Interviewer: What chemical problem does this site pose for a nanobody?

Designer: The target, a HIT family protein from Bacillota, presents greasy strand and helix side chains beside loops with acidic groups, aromatic rings and exposed backbone. A binder has to cover the hydrophobic surface while finding partners for the polar groups it takes out of water.

Interviewer: The target sequence is: MKTDPNCVFCQKTEADYIVENELAASFLDFYPVSKGHTLIIPKRHVRQIWDVTAEERKAIWDLIEQNKAILDEKCHPDGYNVTINSGAAAGQSVFHCHIHLIPRYWSEDPQRKPVPAQYLIPNKRPQFKGMD

The starting nanobody is: QVQLVESGGGSAQPGGSLRLSCAVSGSIIGLLSAGWFRQAPGKQRELVARILAAIDYQNYADSVKGRFTISRDNGWNTVYLQSNSLKPEDSAVYYCNVRLLDYPRDRTLDYWGQGTQVTVSS

Folding the sequences together gives this model.
């Protein structure tokens, strides 16, 4: 299976994973939009979703479902965004294909109106300035 | 600096139990996970169990599922491994691990304890 030692997602190990199968793995985003923000990746180093095989797409979707079940039990979200940022213009900053599974909660802002996923474009720069 | 001190290791008969404890001191700002690894002579260190802090999710190696239970106190001052139905194959040095996000450098830091020996007679 082809990997790139300079890719931060290829450097992930079972110590980082929530769940994995033969072709895919999941782990928590280090810079979450919300509690439980999960990334699902093919284990093979491919840049975008267009480059995965049919088998990899199924493996990824199987993990999305498994992770949703875990997040339902542990976090009780009110909804989810499932997003794929393909290309720098769409906000991709790590060029290893990854799917965002983002739990959403009315408690984030009880007055918040639902917003389409395009308003949640992940910023790959650290969002923790106040945590410095 | 994070310091980790394991205790509770020792000898057990097959089918017996041991409760391992890891005392955690120092700053755990950025905590990603806490857990237990083990290493038998001539083998690589392997994951036994860990808790992913952000969602309080416990994960176990297949070889220990149903027999071992990882837990922690509310403040992450102690991480426990309840090791039931012990087998000779569980004999190893058990290490506590804490993994933190070092966000200024965008990387993880792993801290390890000194290890505690678990020996299950054959």
């Amino acid at each position: 299976m082809k990997t790139d030692p300079n890719c931060v997602f290829c450097q992930k190990t079972e110590a980082d994973y929530i769940v994995e199968n033969e072709l895919a793995a999941s782990f928590l985003d280090f810079y979450p939009v919300s509690k439980g923000h999960t990334l699902i990746i093919p284990k093979r180093h491919v840049r975008q979703i267009w480059d995965v095989t049919a088998e990899e797409r199924k493996a990824i979707w199987d993990l999305i479902e498994q992770n949703k079940a875990i997040l339902d039990e542990k976090c009780h979200p009110d909804g989810y965004n499932v997003t794929i940022n393909s290309g720098a213009a769409a906000g991709q900053s790590v060029f290893h294909c990854h799917i965002h599974l983002i739990p959403r909660y009315w408690s984030e802002d009880p007055q918040r109106k639902p917003v389409p996923a395009q308003y949640l474009i992940p910023n790959k720069r650290p969002q923790f300035k106040g945590m410095d | 600096q994070v310091q980790l001190v394991e205790s509770g290791g020792g000898s057990a008969q097959p089918g017996g139990s041991l409760r391992l404890s890891c005392a955690v001191s120092g700053s755990i700002i950025g905590l990603l996970s806490a857990g237990w690894f083990r290493q038998a002579p001539g083998k690589q260190r392997e994951l036994v169990a860990r808790i992913l802090a952000a969602i309080d999710y416990q994960n176990y190696a297949d070889s220990v599922k149903g027999r071992f239970t990882i837990s922690r106190d509310n403040g992450w001052n102690t991480v426990y491994l309840q090791s039931n139905s012990l087998k000779p194959e569980d004999s190893a040095v058990y290490y506590c691990n804490v993994r933190l996000l070092d966000y200024p450098r965008d990387r993880t830091l792993d801290y390890w304890g000194q290890g505690t020996q678990v020996t299950v007679s054959s």

Numbering runs sequentially along each chain, with no antibody scheme. What kind of evidence do we have?

Designer: Structures and outcomes alike are computed rather than measured, with each shift in binding reflecting how a structure prediction model scores that variant's interface.

Interviewer: Each design builds on the incumbent, the best so far. In the binder's CDR2, Leu52 rests against target Ile18 and Leu28. What does L52Y do?

Designer: Computed binding goes down sharply. Tyr52 keeps Ile18 and hydrogen bonds to the target's Tyr17 backbone, but binder Arg50 loses its bonds to the Glu14 and Tyr17 backbone, and binder Ile55 leaves Leu28. The larger ring probably crowds its neighbours.

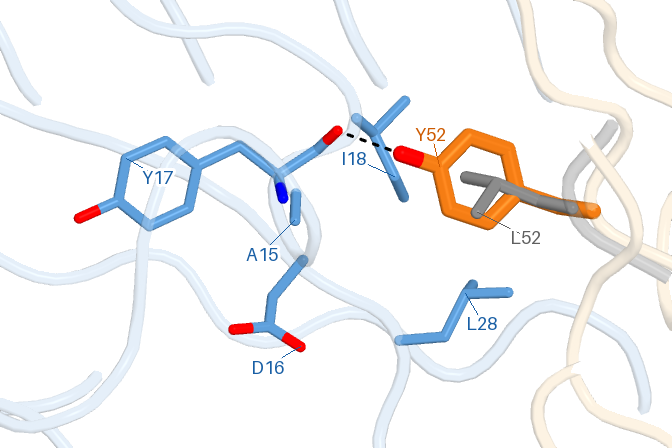
L52Y near target Tyr17, Ile18 and Leu28, with the old side chain gray, the new one orange and target residues blue. Throughout, dashed lines are the polar contacts of just the one model drawn; the discussion ignores those that don't recur across predictions.

Interviewer: Binder Ile55 touches target Leu28, Leu71 and Cys75, while Leu101 in CDR3 meets target Phe30. How about I55W+L101W?

Designer: That design is predicted to bind far more weakly. It has no reliable placement on the target. Tryptophan may be too bulky at either position, but their effects cannot be separated.

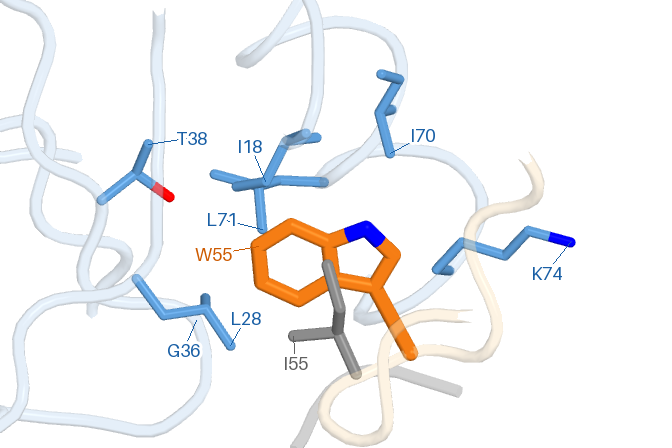
I55W among target Leu28, Ile70, Leu71 and Lys74.

Interviewer: Tyr57 in CDR2 lies against target Ile18 and Ile70. What happens with Y57F?

Designer: Computed binding is essentially unchanged, so the start remains the incumbent. Phenylalanine covers the same isoleucines, suggesting that the ring does the work and the hydroxyl adds little.

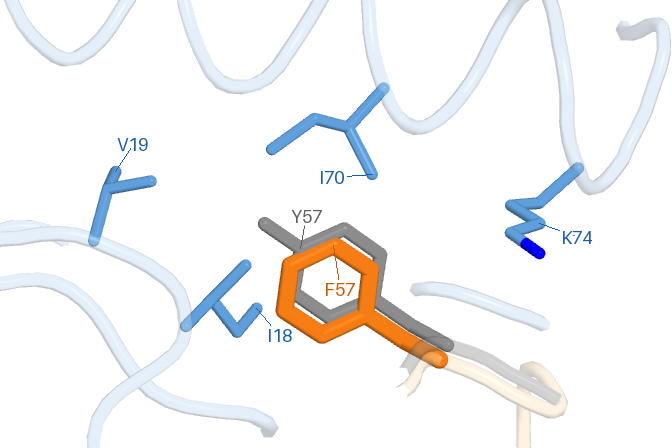
Y57F beside target Ile18 and Ile70.

Interviewer: Y57Q+Q58W replaces that ring along with binder Gln58, which hydrogen bonds to target Lys74. How does it fare?

Designer: It is far inferior by the score, and its pose is uncertain. Glutamine may cover the isoleucines poorly, though the neighbouring tryptophan could also be responsible.

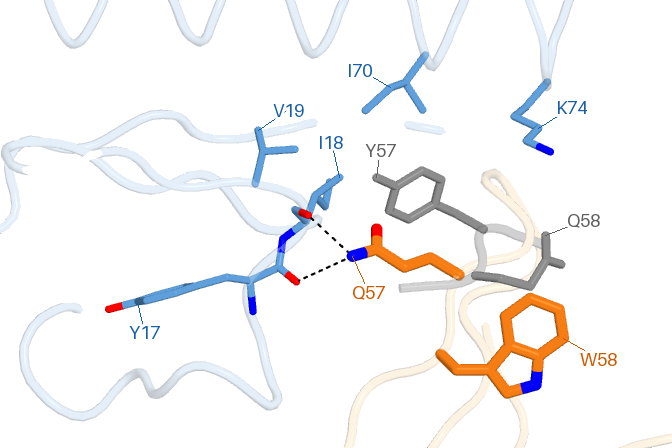
Y57Q+Q58W near target Ile18, Ile70 and Lys74.

Interviewer: Binder Asp56 makes a backbone hydrogen bond with target Lys74. What about D56W+L101W, which also alters the leucine on target Phe30?

Designer: The pair is predicted to diminish binding greatly, leaving no trustworthy pose. Both designs containing L101W fare badly, which casts suspicion on bulk there, but neither isolates it.

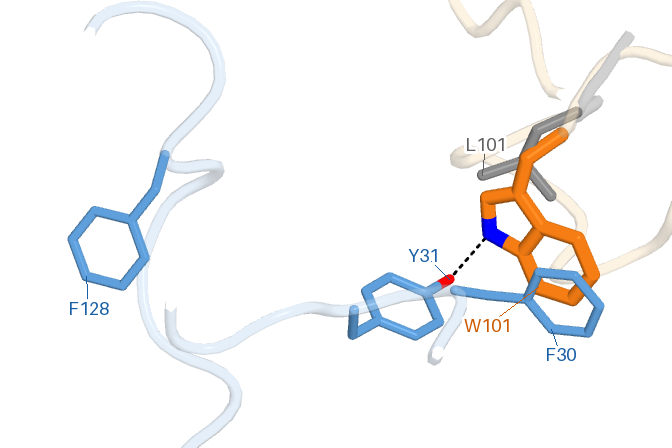
L101W near target Phe30, Tyr31 and Phe128.

Interviewer: L52V+Y57E changes the binder side chains covering target Ile18, Leu28 and Ile70. What follows?

Designer: Computed binding falls steeply, and the model cannot place the nanobody with confidence. Valine may be too short, or glutamate may pay heavily for bringing a charge against hydrocarbon.

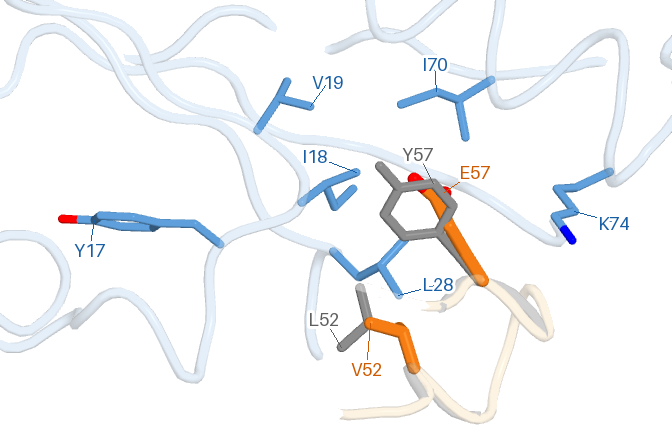
L52V+Y57E laid onto the earlier design's pose, near target Ile18, Leu28 and Ile70.

Interviewer: Leu32 in CDR1 touches target Phe30, and Arg99 in CDR3 forms a salt bridge with target Asp16. And L32V+R99N?

Designer: It is inferior by the score. Neither new residue holds a steady contact, and binder Arg50 settles against Asp16 while losing its bond to the target's Glu14 backbone. The missing salt bridge is a plausible cause, although the changes come together.

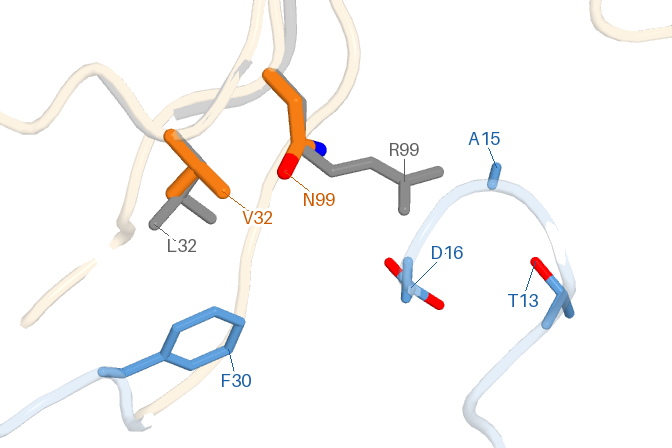
L32V+R99N with target Ala15, Asp16 and Phe30.

Interviewer: L52I+P104A alters the leucine on target Ile18 and Leu28, plus a CDR3 proline with no stable target contact. What is the result?

Designer: This design is predicted to bind more tightly and becomes the incumbent. Ile52 keeps the same partners, Ala104 stays clear of the target, and binder Ile55 loses Leu28. Isoleucine's branching might suit the strand, or alanine might relax the loop, but the contacts do not explain the gain.

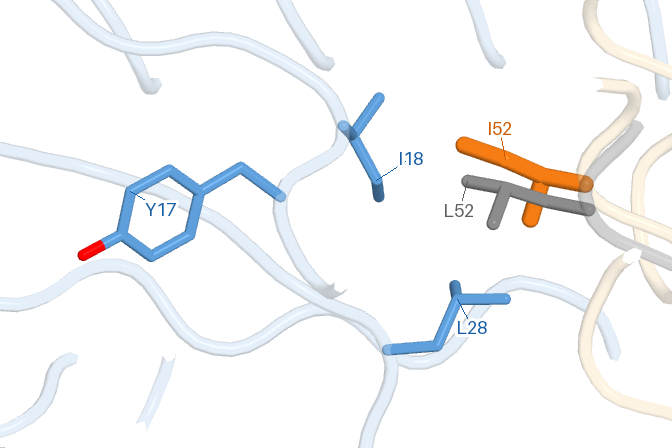
L52I beside target Tyr17, Ile18 and Leu28.

Interviewer: Ala54 in CDR2 only grazes target Leu28 and Lys35. What of A54L+Y57K, which also replaces the ring on target Ile18 and Ile70?

Designer: Computed binding drops a long way, with no dependable pose. Lysine is probably a poor substitute for a flat ring on a greasy patch, though Leu54 could contribute by crowding.

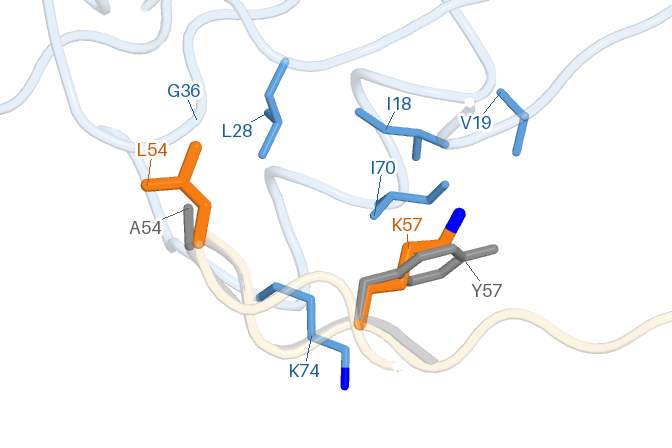
A54L+Y57K laid onto the earlier design's pose, near target Ile18, Leu28 and Ile70.

Interviewer: Neither the binder's own Ile28, in CDR1, nor its Leu109, in CDR3, steadily touches the target. What does I28L+L109I do?

Designer: It is superior by the score, and both changes carry forward. The new residues also lack steady target contacts, so any explanation is indirect. Shifting a methyl branch might alter how the loops sit.

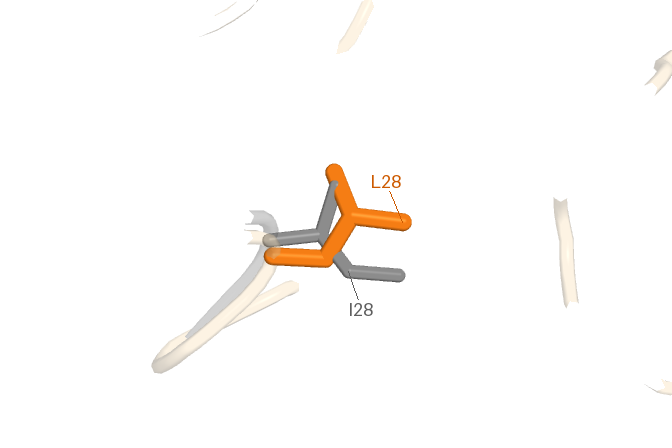
I28L in the binder, with no target residue close enough to draw.

Interviewer: Binder Ala54 brushes target Leu28 and Lys35, and Ile55 now rests on target Leu71 and Cys75. How does A54P+I55P compare?

Designer: It is predicted to bind much more weakly, and no convincing pose emerges. Consecutive prolines restrict the backbone and remove its amide hydrogens, which may distort this CDR2 turn.

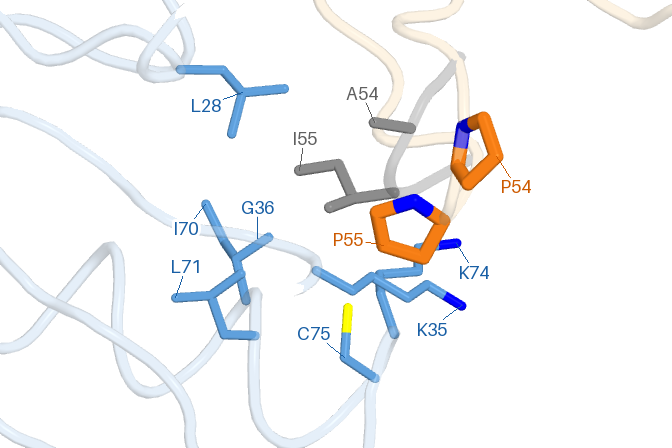
A54P+I55P laid onto the earlier design's pose, near target Leu28, Lys35, Leu71 and Cys75.

Interviewer: Y57H+R99S changes the ring on target Ile18 and Ile70 and the arginine paired with target Asp16. What happens?

Designer: Computed binding goes down heavily. His57 reaches Ile70 but not Ile18, Ser99 has no lasting contact, and binder Thr108 comes off target Phe30. The design probably suffers from reduced hydrophobic cover, the lost charge pair, or both.

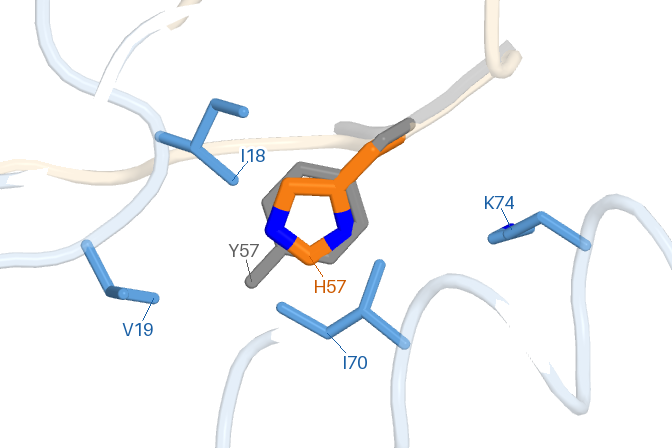
Y57H near target Ile18 and Ile70.

Interviewer: Arg50 in CDR2 now bonds to the backbone of target Ala15 and Tyr17 and lies against Ala15 and Asp16. What about R50M+Y57F, again including the ring on the isoleucines?

Designer: It is about level by the score, so the incumbent stays. Phe57 retains the ring's contacts, Met50 just skims Ala15, and binder Asn59 loses its bond to the target's Ile18 backbone. Arginine's hydrogen bonds may do little more than repay the cost of leaving water.

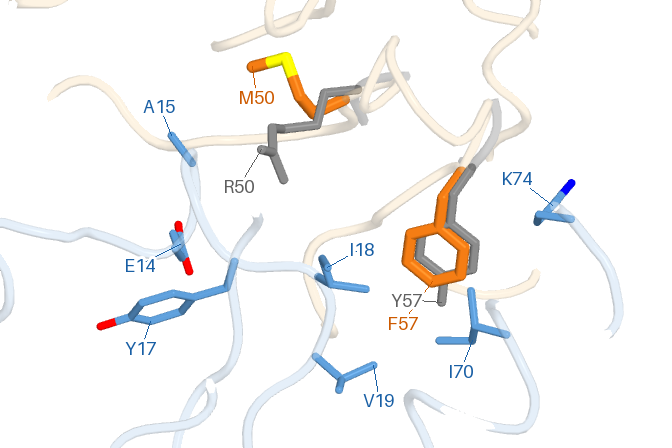
R50M+Y57F with target Ala15, Tyr17, Ile18 and Ile70.

Interviewer: And R99E alone, at the salt bridge with target Asp16?

Designer: That change is predicted to diminish binding severely. Glu99 puts a negative charge close to Asp16, so repulsion likely replaces attraction. This isolates position 99 and fits the paired designs that remove its arginine.

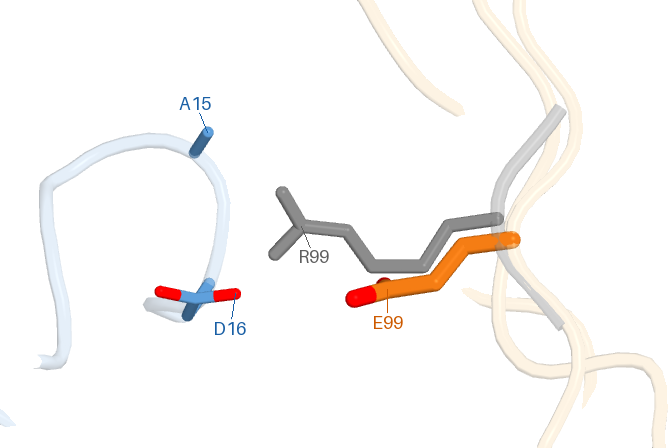
R99E beside target Ala15 and Asp16.

Interviewer: R50G removes the side chain that meets target Ala15, Asp16 and Tyr17. How does that go?

Designer: Computed binding holds about steady, and the change is not kept. Gly50 has no regular contact, while binder Ile52 and Asn59 lose their contacts with target Ile18. Together with the methionine design, this suggests Arg50 is dispensable, however well connected it looks.

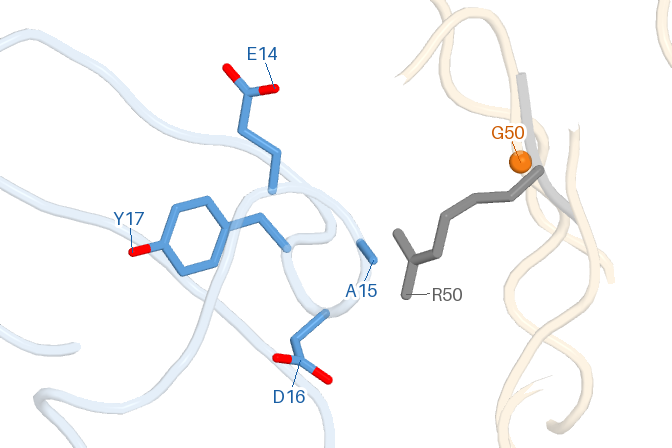
R50G near target Glu14, Ala15, Asp16 and Tyr17.

Interviewer: Binder Leu32 leans on target Phe30. What does L32S do?

Designer: It is predicted to boost binding, giving a new incumbent. Ser32 has no steady target contact, but binder Tyr103 now lies against Phe30 and bonds to its backbone, and Arg99 gains a bond to the target's Ala15 backbone. Binder Thr108 leaves Phe30, and Asn59 loses its bond to target Ile18. The small polar residue may let CDR3 settle differently. Valine shows no such gain, but it is greasier and comes paired with R99N.

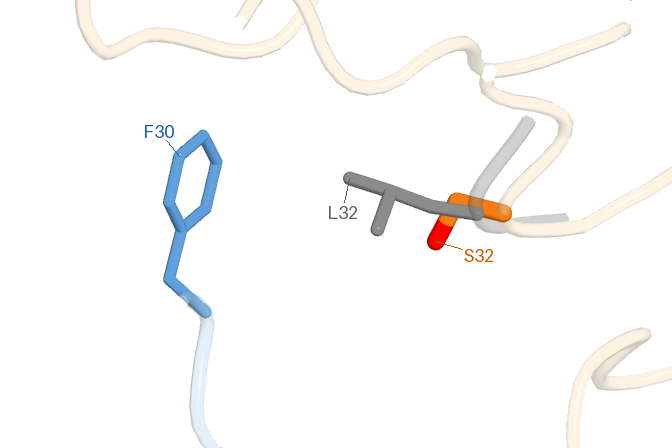
L32S beside target Phe30.

Interviewer: Binder Ala54 lightly touches target Leu28 and Lys35, while Arg99 now engages target Ala15 and Asp16. What about A54E+R99I?

Designer: It is predicted to bind more weakly. Glu54 nestles against Leu28 and Lys35 and bonds to the target's Gly36 backbone, but Ile99 finds no steady partner. Losing the arginine probably outweighs anything those new contacts offer.

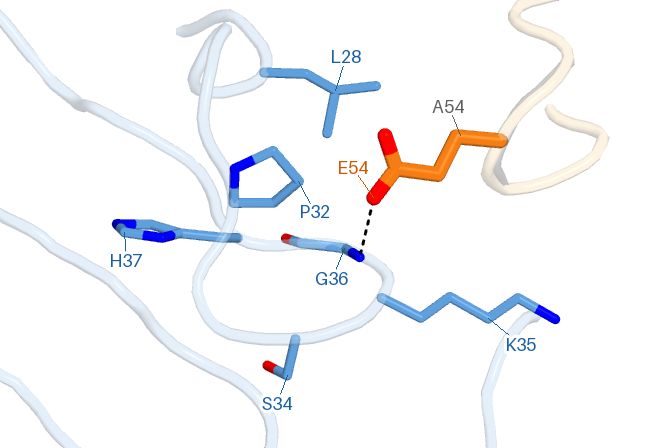
A54E among target Leu28, Lys35 and Gly36.

Interviewer: Which design is best overall?

Designer: The one carrying I28L+L32S+L52I+P104A+L109I. It is far superior to the start by the score, and its interface is confidently predicted.

Its sequence is: QVQLVESGGGSAQPGGSLRLSCAVSGSLIGLSSAGWFRQAPGKQRELVARIIAAIDYQNYADSVKGRFTISRDNGWNTVYLQSNSLKPEDSAVYYCNVRLLDYARDRTIDYWGQGTQVTVSS

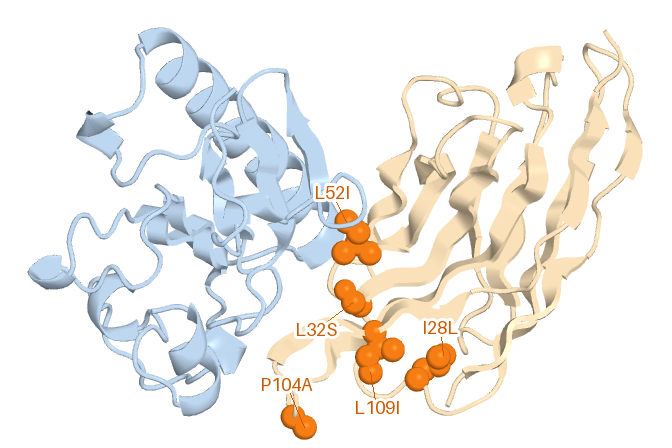
The whole final complex, with the target pale blue, the binder pale orange and side chains that differ from the start as orange spheres.

Interviewer: So what does this target want from a binder?

Designer: The predictions favor a hydrophobic CDR2 face with a positive charge nearby. That means tyrosine or phenylalanine at binder position 57 over target Ile18 and Ile70, a medium aliphatic residue such as isoleucine at 52 against target Ile18 and Leu28, and arginine at 99 opposite target Asp16. In the best model, binder Ile55 touches target Cys75 and Asp56 makes a backbone bond with target Lys74, while CDR3's Leu101, Tyr103 and Asp106 gather around target Phe30 and Tyr31. Serine is preferred to leucine at binder position 32, and position 50 is tolerant.

The predictions argue most directly against tyrosine at 52 and a negative charge at 99. Less certainly, because the evidence comes from paired changes, they disfavor neutral residues at 99, charged or strongly polar replacements at 57, prolines at 54 and 55, and tryptophans at 55, 56, 58 or 101.